# Designing a minibinder for a Hoeflea DUF3253 protein

How do you grip a surface lined with positive charges? This site on a DUF3253 domain-containing protein from Hoeflea presents several arginines and a lysine, alongside a few acidic residues and hydrophobic side chains. A binder has to accommodate all of them, and any charged group it buries must make up for the water it leaves behind.

The target sequence: MTILDLLSKAGPGKSISPSDAARALAGSDERQWSRLMKPLRQVAIEMARAGEIEIRRKGKTVDPGDFRGVYRLALPGIPPADARP

The starting design, a helical minibinder of 94 residues: SSFSERLFDRVKKSGVGKAVLKVLQKVLDEIDGISASVKKELAKLLDKFLKKVKISKKAKKSIMKDVKDDIDDATNGWELLFMVDYLLDRLEAQ

Backbone model:
């Protein structure tokens, strides 16, 4: 199970919090899932740099190399290439 | 140790005050739901605390704006707990 799997299950236009993702990956025991929060942030940054996800704050996409505070993860909002003019 | 245990210990040591600890305990007790009253109480207490911190006016204003935005946007208690942890990081970096 991956971050992309979780976002796909949430559906298009939805976002998930990092704690929601960590709990889904490691289960409901806080001692287990809380250990994922730092590595999950790093994976999310790398995925966002690669264009696989977006990191959002207050519903707006932010620079994955320069953000702080509470954030959410989402599938990219850019339409598929065949749908763009 | 769990994130919540580490956070509460950190808050105790920070001097932020017992009232903030009590509100954070309410957040933890009802972690999946957040009442508007708990959000208001947390924002008020953190604003009061930030007024006492010895950092620049510019830093206080920026930090408090981000805190209010994060509280407004929070959809569960974990987001509030992580916001407090991040606040303490920012204060230590000043």
């Amino acid at each position: 199970m991956t971050i992309l799997d979780l976002l796909s299950k949430a559906g298009p236009g939805k976002s998930i919090s990092p704690s929601d993702a960590a709990r889904a990956l490691a289960g409901s025991d806080e001692r287990q899932w809380s250990r994922l929060m730092k590595p999950l942030r790093q994976v999310a940054i790398e995925m966002a740099r690669a264009g696989e996800i977006e990191i959002r704050r207050k519903g707006k996409t932010v620079d994955p190399g320069d953000f702080r505070g509470v954030y959410r993860l989402a599938l990219p909002g850019i339409p598929p290439a065949d749908a763009r003019p | 140790s769990s994130f919540s245990e580490r956070l509460f210990d950190r808050v105790k040591k920070s001097g932020v005050g017992k009232a903030v600890l009590k509100v954070l305990q309410k957040v933890l007790d009802e972690i999946d739901g957040i009442s508007a009253s708990v959000k208001k109480e947390l924002a008020k207490l953190l604003d009061k605390f930030l007024k006492k911190v010895k950092i620049s006016k510019k830093a206080k204003k920026s930090i408090m704006k981000d805190v209010k935005d994060d509280i407004d946007d929070a959809t569960n208690g974990w987001e509030l707990l992580f916001m407090v942890d991040y606040l303490l990081d920012r204060l230590e970096a000043q």

At the start, the binder's N-terminus lies against target Glu30 and Arg31. Its fourth helix runs past target Arg57, Lys58 and Arg68, and its fifth crosses target Trp33, Met37 and Val70. All structures and binding effects here come from computation, not measurement. Each trial mutates the binder and compares the result with the baseline, the best design so far.

Trial 1. Asp70Tyr is predicted to make a far looser binder than the baseline. Asp70, in the fourth helix, forms a salt bridge with target Arg57 and rests against target Val70. Tyrosine removes the charge and adds a bulky ring, and either change could be responsible. The variant yields no reliable bound structure, so the starting design stays.

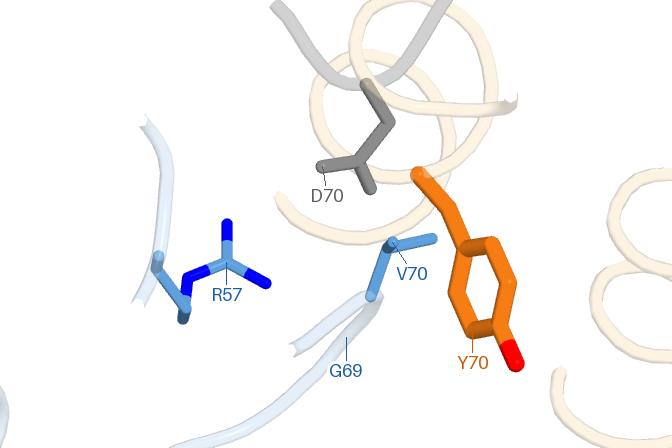
Asp70Tyr near target Arg57, Gly69 and Val70, with the old side chain in gray, the new one in orange and target residues in blue. Only one of the repeated predictions is pictured each time, with dashes for its possible hydrogen bonds; the text counts only contacts that most of the models share.

Trial 2. For Ser2Thr/Tyr86Glu, computed binding is stronger than the baseline's. Near the N-terminus, Thr2 keeps serine's contacts with target Glu30 and Arg31. In the fifth helix, Tyr86 lies against target Arg68 and Gly69, whereas Glu86 touches Arg68 and hydrogen-bonds to the Gly69 backbone. Binder Asp70 also gains contact with target Gly69 and a hydrogen bond to the target Val70 backbone. An acid plausibly suits this basic loop, though the credit cannot be divided. Both mutations enter the baseline.

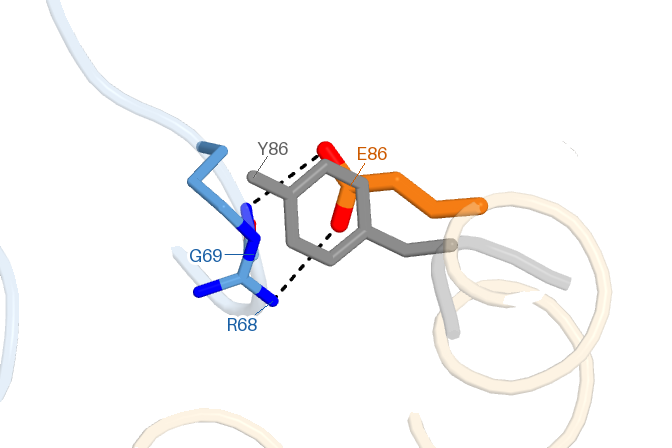
Tyr86Glu beside target Arg68 and Gly69.

Trial 3. Following Asp29Ala, the binder is expected to hold the target about as tightly as before. This position in the second helix has no lasting target contact with either side chain, which may be why its charge seems dispensable. The baseline is unchanged.

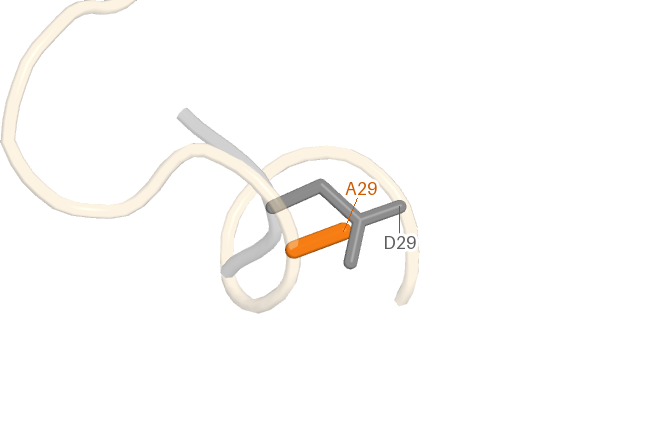
Asp29Ala, with no target residue close enough to be drawn.

Trial 4. Our model estimates that Phe3Tyr/Asp70Ser diminishes binding. In the first helix, Tyr3 keeps the backbone hydrogen bond to target Glu30 and adds packing against Glu30 and Ser34. Ser70 still hydrogen-bonds to the target Val70 backbone, but loses the Arg57 salt bridge and its packing on Gly69 and Val70. Binder Asp66 loses its pairing with target Arg68 too. The missing salt bridges are the likeliest cause, although Tyr3 may contribute. Neither mutation is kept.

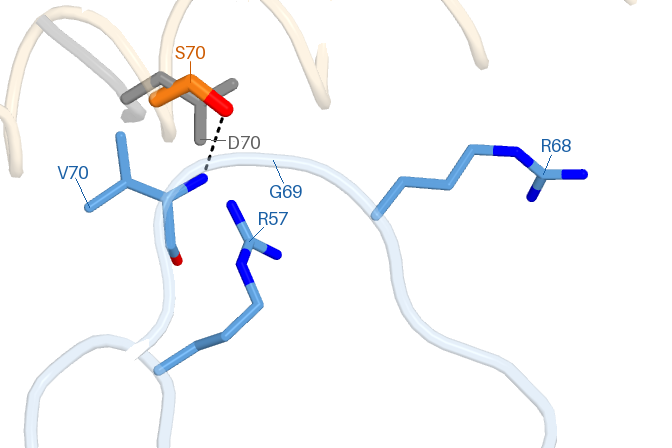
Asp70Ser among target Arg57, Arg68, Gly69 and Val70.

Trial 5. One would expect Thr2Val/Glu86Val to bind far more weakly than the baseline. Valine matches threonine's shape but lacks its hydroxyl, at a spot next to target Glu30 and Arg31. At position 86, its side chain cannot make glutamate's hydrogen bond to target Gly69. Losing either polar group could matter, but no dependable complex emerges to show which, and both mutations are dropped.

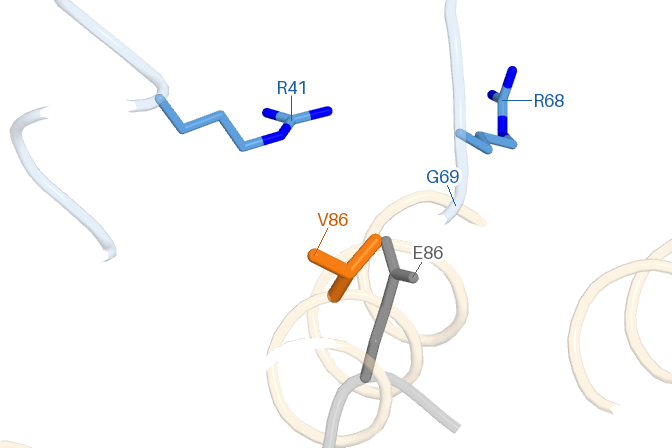
Glu86Val with target Arg41, Arg68 and Gly69.

Trial 6. It would seem that Asp66Asn/Glu86Leu leaves predicted affinity lower. Asp66, in the fourth helix, pairs with target Arg68, while neutral Asn66 only grazes Arg57 and Arg68. Leu86 touches target Gly69 without the hydrogen bond or the Arg68 contact, and binder Asp70 stops packing on Gly69. Removing two acids near one arginine probably costs electrostatic attraction, in unknown shares. The baseline stands.

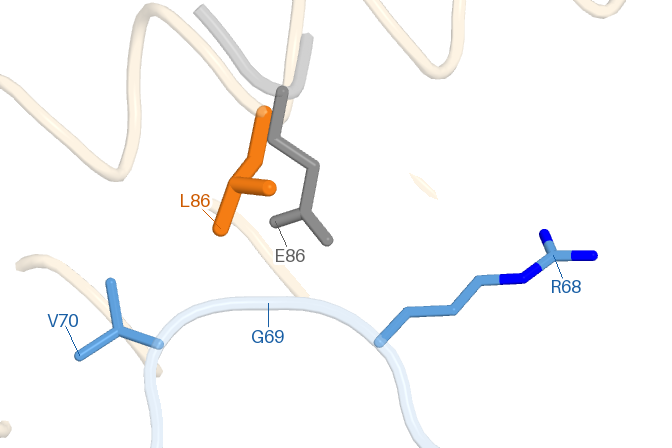
Glu86Leu next to target Arg68, Gly69 and Val70.

Trial 7. Leu45Glu is predicted to give a tighter binder than the baseline. Position 45 sits in the third helix, and neither residue makes sustained contact with the target, so the contacts do not explain the gain. Extra negative charge might help at long range against a basic site, although removing Asp29 makes little difference. Glu45 is carried forward.

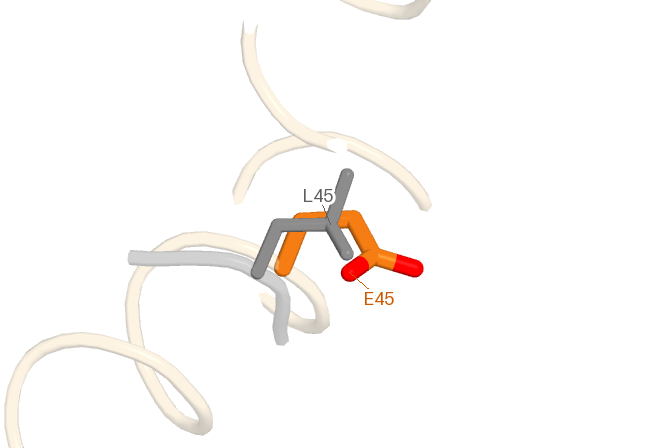
Leu45Glu, with no target residue near enough to show.

Trial 8. For Arg90Trp, modelled binding is weaker than the baseline's. Arg90, in the fifth helix, lies against target Arg68 despite their matching charges. Trp90 removes that apparent repulsion but makes no lasting contact, and binder Glu86 loses touch with Arg68 as well. Arginines can stack against one another, especially with acids nearby, so this pairing may be more useful than it looks. Arg90 stays.

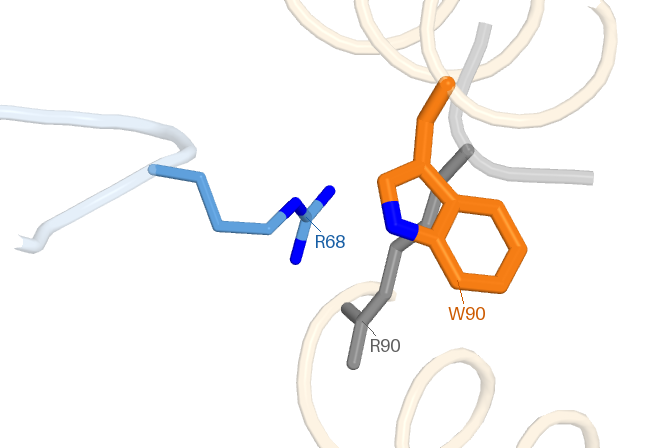
Arg90Trp and target Arg68.

Trial 9. Following Ile71Val, the binder is expected to hold the target more tightly. The mutation trims one carbon from a fourth-helix side chain that has no steady target contact before or after. A small adjustment in the binder's own packing could reposition neighboring Asp70, but the contacts offer no explanation. Val71 joins the baseline.

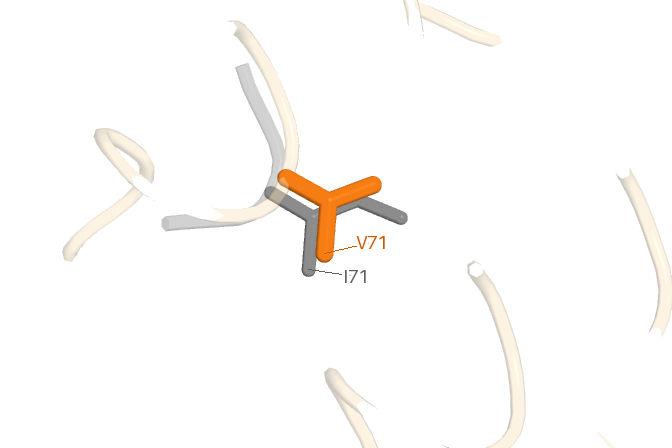
Ile71Val, with no target residue within drawing range.

Trial 10. Our model estimates that Ala74Trp/Trp78Glu sharply diminishes binding. Ala74, in the loop before the fifth helix, just brushes target Arg72, and Trp78, within that helix, packs against target Glu30 and Trp33. No trustworthy bound structure is found for the variant. Glu78 would replace a broad aromatic surface with an acid close to another acid, while Trp74 might crowd the loop. Either could be at fault, and neither is retained.

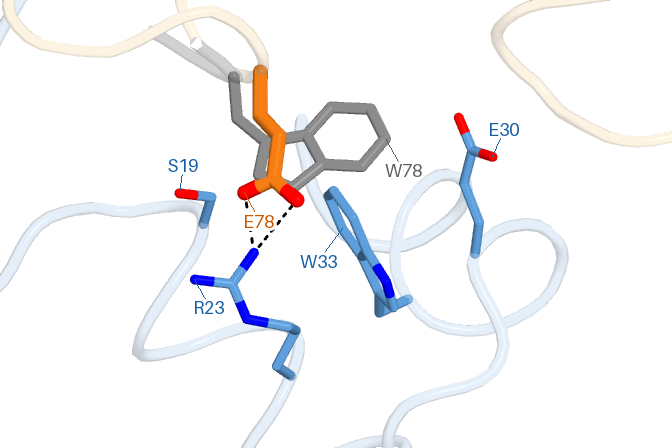
Trp78Glu facing target Ser19, Arg23, Glu30 and Trp33.

Trial 11. One would expect Phe3Arg/Glu79Asp to bind more weakly than the baseline. Arg3 preserves the backbone hydrogen bond to target Glu30 and adds contact with Ser34. In the fifth helix, Glu79 touches target Ser17 and Val70 and forms a salt bridge with Arg72, while the shorter Asp79 keeps only Val70. Binder Asp73 also loses its salt bridge and hydrogen bond to target Arg72, though binder Thr75 now packs there. This trial alone cannot say which mutation hurts, and the pair is set aside.

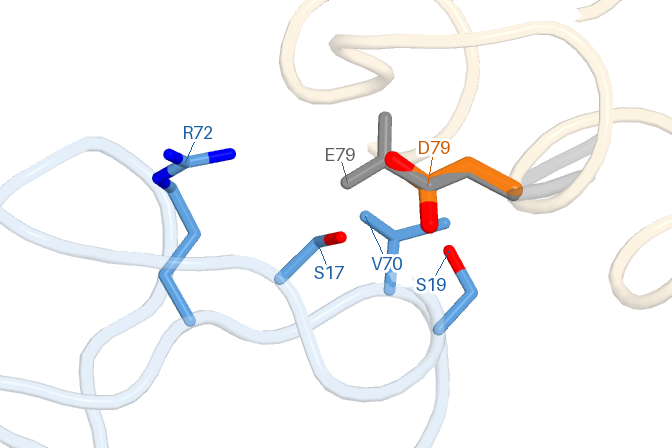
Glu79Asp near target Ser17, Ser19, Val70 and Arg72.

Trial 12. It would seem that Arg6Lys leaves predicted affinity about where it was. Arg6, in the first helix, only skims target Ser34. Lys6 has no persistent contact, and binder Phe3 now packs against that serine. A swap that conserves charge at the edge of the interface plausibly changes little. The baseline keeps Arg6.

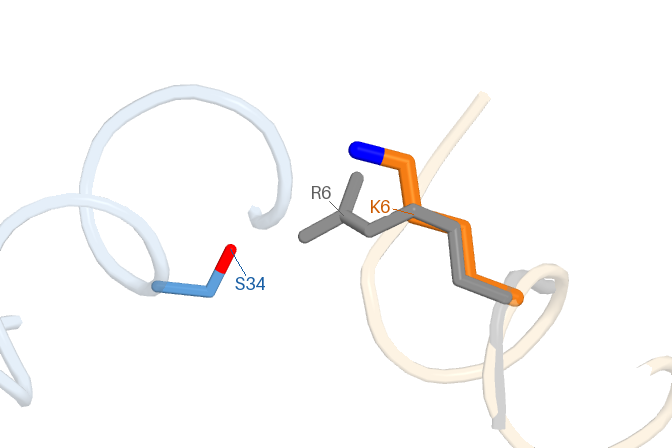
Arg6Lys beside target Ser34.

Trial 13. Phe82Ala is predicted to make a far looser binder than the baseline. Phe82 projects from the fifth helix onto target Trp33 and Met37, and alanine reaches neither. Binder Asp70 also loses its packing on target Gly69 and its hydrogen bond to the target Val70 backbone. The ring therefore appears both to cover a hydrophobic patch and to help seat the neighboring helix. Phe82 remains.

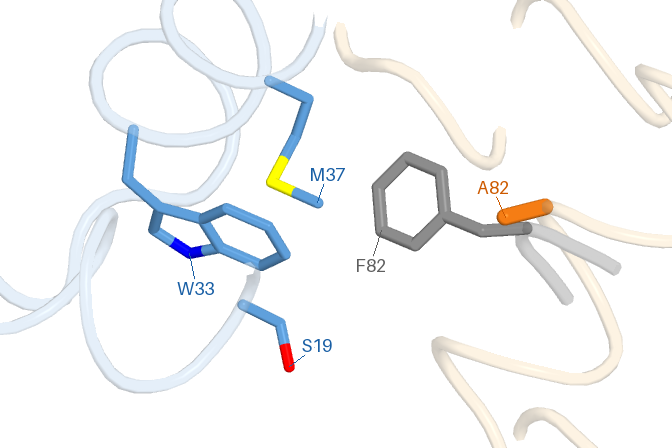
Phe82Ala opposite target Ser19, Trp33 and Met37.

Trial 14. For Asp32Ala/Asp73Gly, computed binding is far weaker than the baseline's. Ala32, in a loop, gives up aspartate's salt bridge with target Arg23. Asp73, in the fourth helix, packs against target Lys58, hydrogen-bonds to its backbone, and engages target Arg72 through a salt bridge and a hydrogen bond. Gly73 retains only a faint touch on Lys58. The lost acids may both matter, and glycine could also loosen the helix. Neither mutation is adopted.

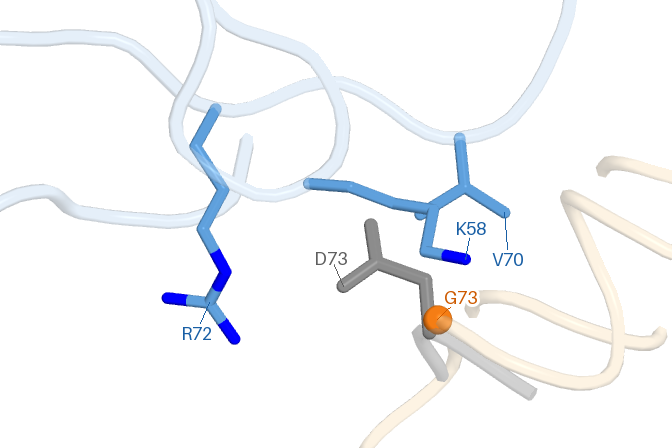
Asp73Gly with target Lys58, Val70 and Arg72.

Trial 15. Following Glu79Asp alone, the binder is expected to hold the target more tightly. Asp79 again keeps target Val70 while losing Ser17 and the Arg72 salt bridge. Binder Asp73 also lets go of target Arg72, and binder Glu86 of target Arg68, while binder Phe3 gains contact with target Ser34. These mostly lost contacts do not explain the improvement. Since trial 11 starts from the same baseline, its decline now points to Phe3Arg, perhaps because arginine is unwelcome near a basic surface. Asp79 enters the baseline.

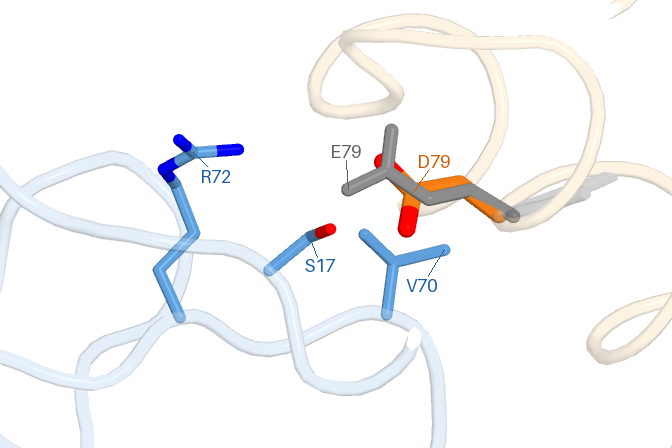
Glu79Asp alongside target Ser17, Val70 and Arg72.

Trial 16. Our model estimates that Thr2Asp leaves binding essentially unchanged. Thr2 rests against target Glu30 and Arg31. Asp2 still touches Glu30 and forms a salt bridge with Arg31, but it also places negative charge close to target Asp29 and Glu30. Attraction and repulsion may roughly cancel, and Thr2 stays.

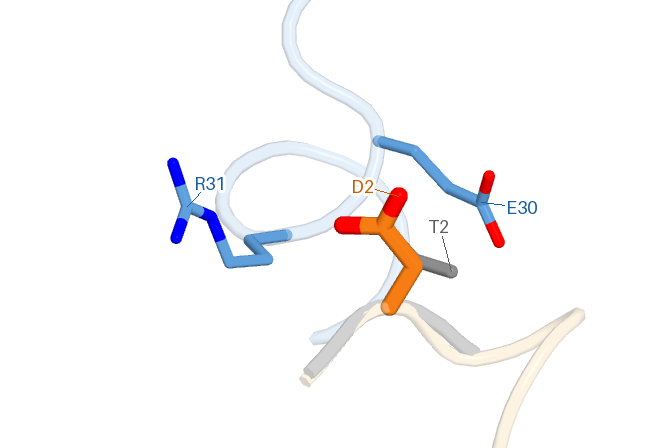
Thr2Asp next to target Glu30 and Arg31.

Trial 17. One would expect Thr2Glu to bind far more weakly than the baseline. Glu2 abandons threonine's contacts with target Glu30 and Arg31 and pairs with target Arg35. Binder Ser1 now touches Glu30, but binder Ser4 loses both its hydrogen bonds to that residue and Phe3 leaves target Ser34. Because aspartate is tolerated, length seems a likelier problem than charge: the longer side chain may pull the N-terminus out of place. The baseline is unchanged.

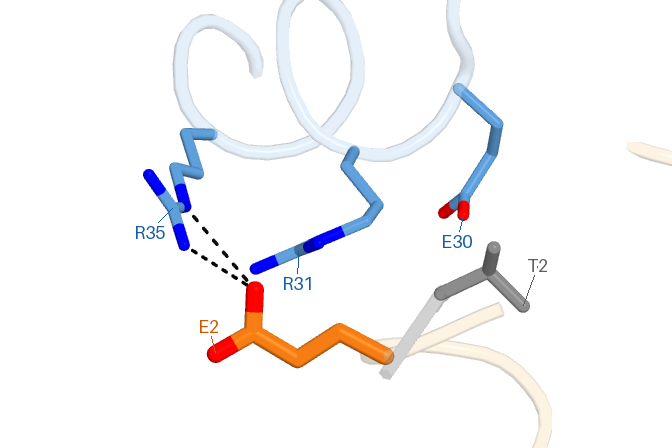
Thr2Glu among target Glu30, Arg31 and Arg35.

Trial 18. It would seem that Thr2Ser/Asp70Phe leaves predicted affinity far lower. Serine is the starting residue at position 2, where it makes the same contacts as threonine. Phe70, however, can supply neither aspartate's salt bridge with target Arg57 nor a side-chain hydrogen bond to the target Val70 backbone. As with Asp70Tyr, no reliable complex is found, which makes the ring the main suspect. Both mutations are discarded.

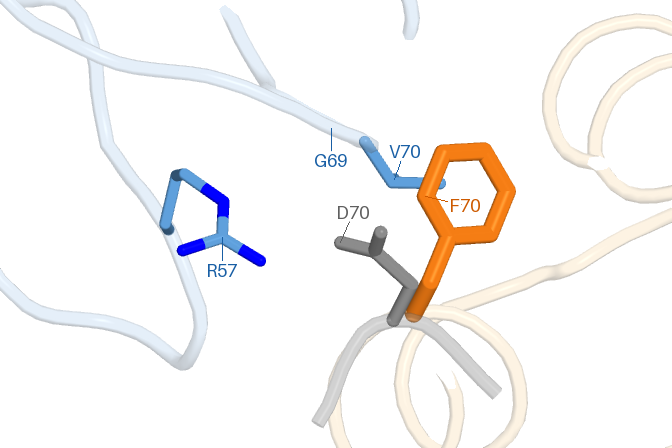
Asp70Phe near target Arg57, Gly69 and Val70.

The best design overall is the one from trial 15. It carries Ser2Thr/Leu45Glu/Ile71Val/Glu79Asp/Tyr86Glu and is predicted to bind far better than the starting design, with a confidently modelled interface.

Its sequence: STFSERLFDRVKKSGVGKAVLKVLQKVLDEIDGISASVKKELAKELDKFLKKVKISKKAKKSIMKDVKDDVDDATNGWDLLFMVDELLDRLEAQ

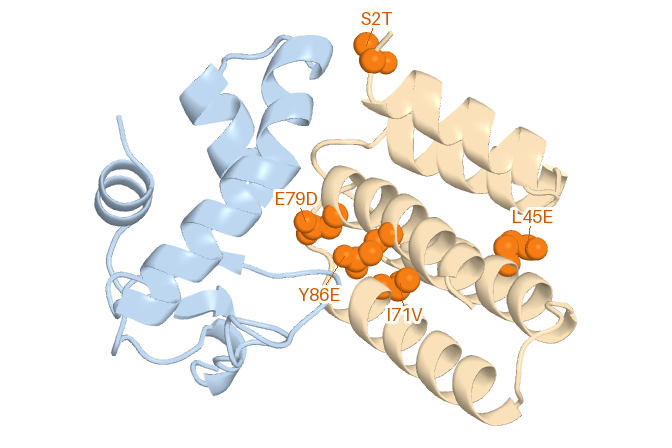
The final complex, with the target in pale blue, the binder in pale orange and the side chains that differ from the start as orange spheres.

So what does this target want? The predictions favor an aromatic center bordered by well-placed acids. Binder Phe82 covers target Trp33 and Met37, with binder Trp78 packed alongside, though the evidence for Trp78 comes from a double mutation. Binder Asp70 meets target Arg57 and the Val70 backbone, and every variant replacing it fares worse. Also from paired mutations, the predictions favor keeping binder Asp32 by target Arg23, Asp66 by Arg68, Asp73 by Lys58 and Glu86 by the Gly69 backbone.

Fit appears to matter as much as charge. Position 79 does better with aspartate than glutamate despite losing a salt bridge, and Arg90 does better than tryptophan despite facing another arginine. Position 2 suits a short polar side chain, leaving binder Phe3 and Ser4 to hydrogen-bond with target Glu30. Away from the interface, Glu45 and Val71 are favored for reasons the contacts do not reveal. The changes to avoid, on these predictions, are a ring at 70, alanine at 82, glutamate at 2, arginine at 3 and, more tentatively, valine or leucine at 86.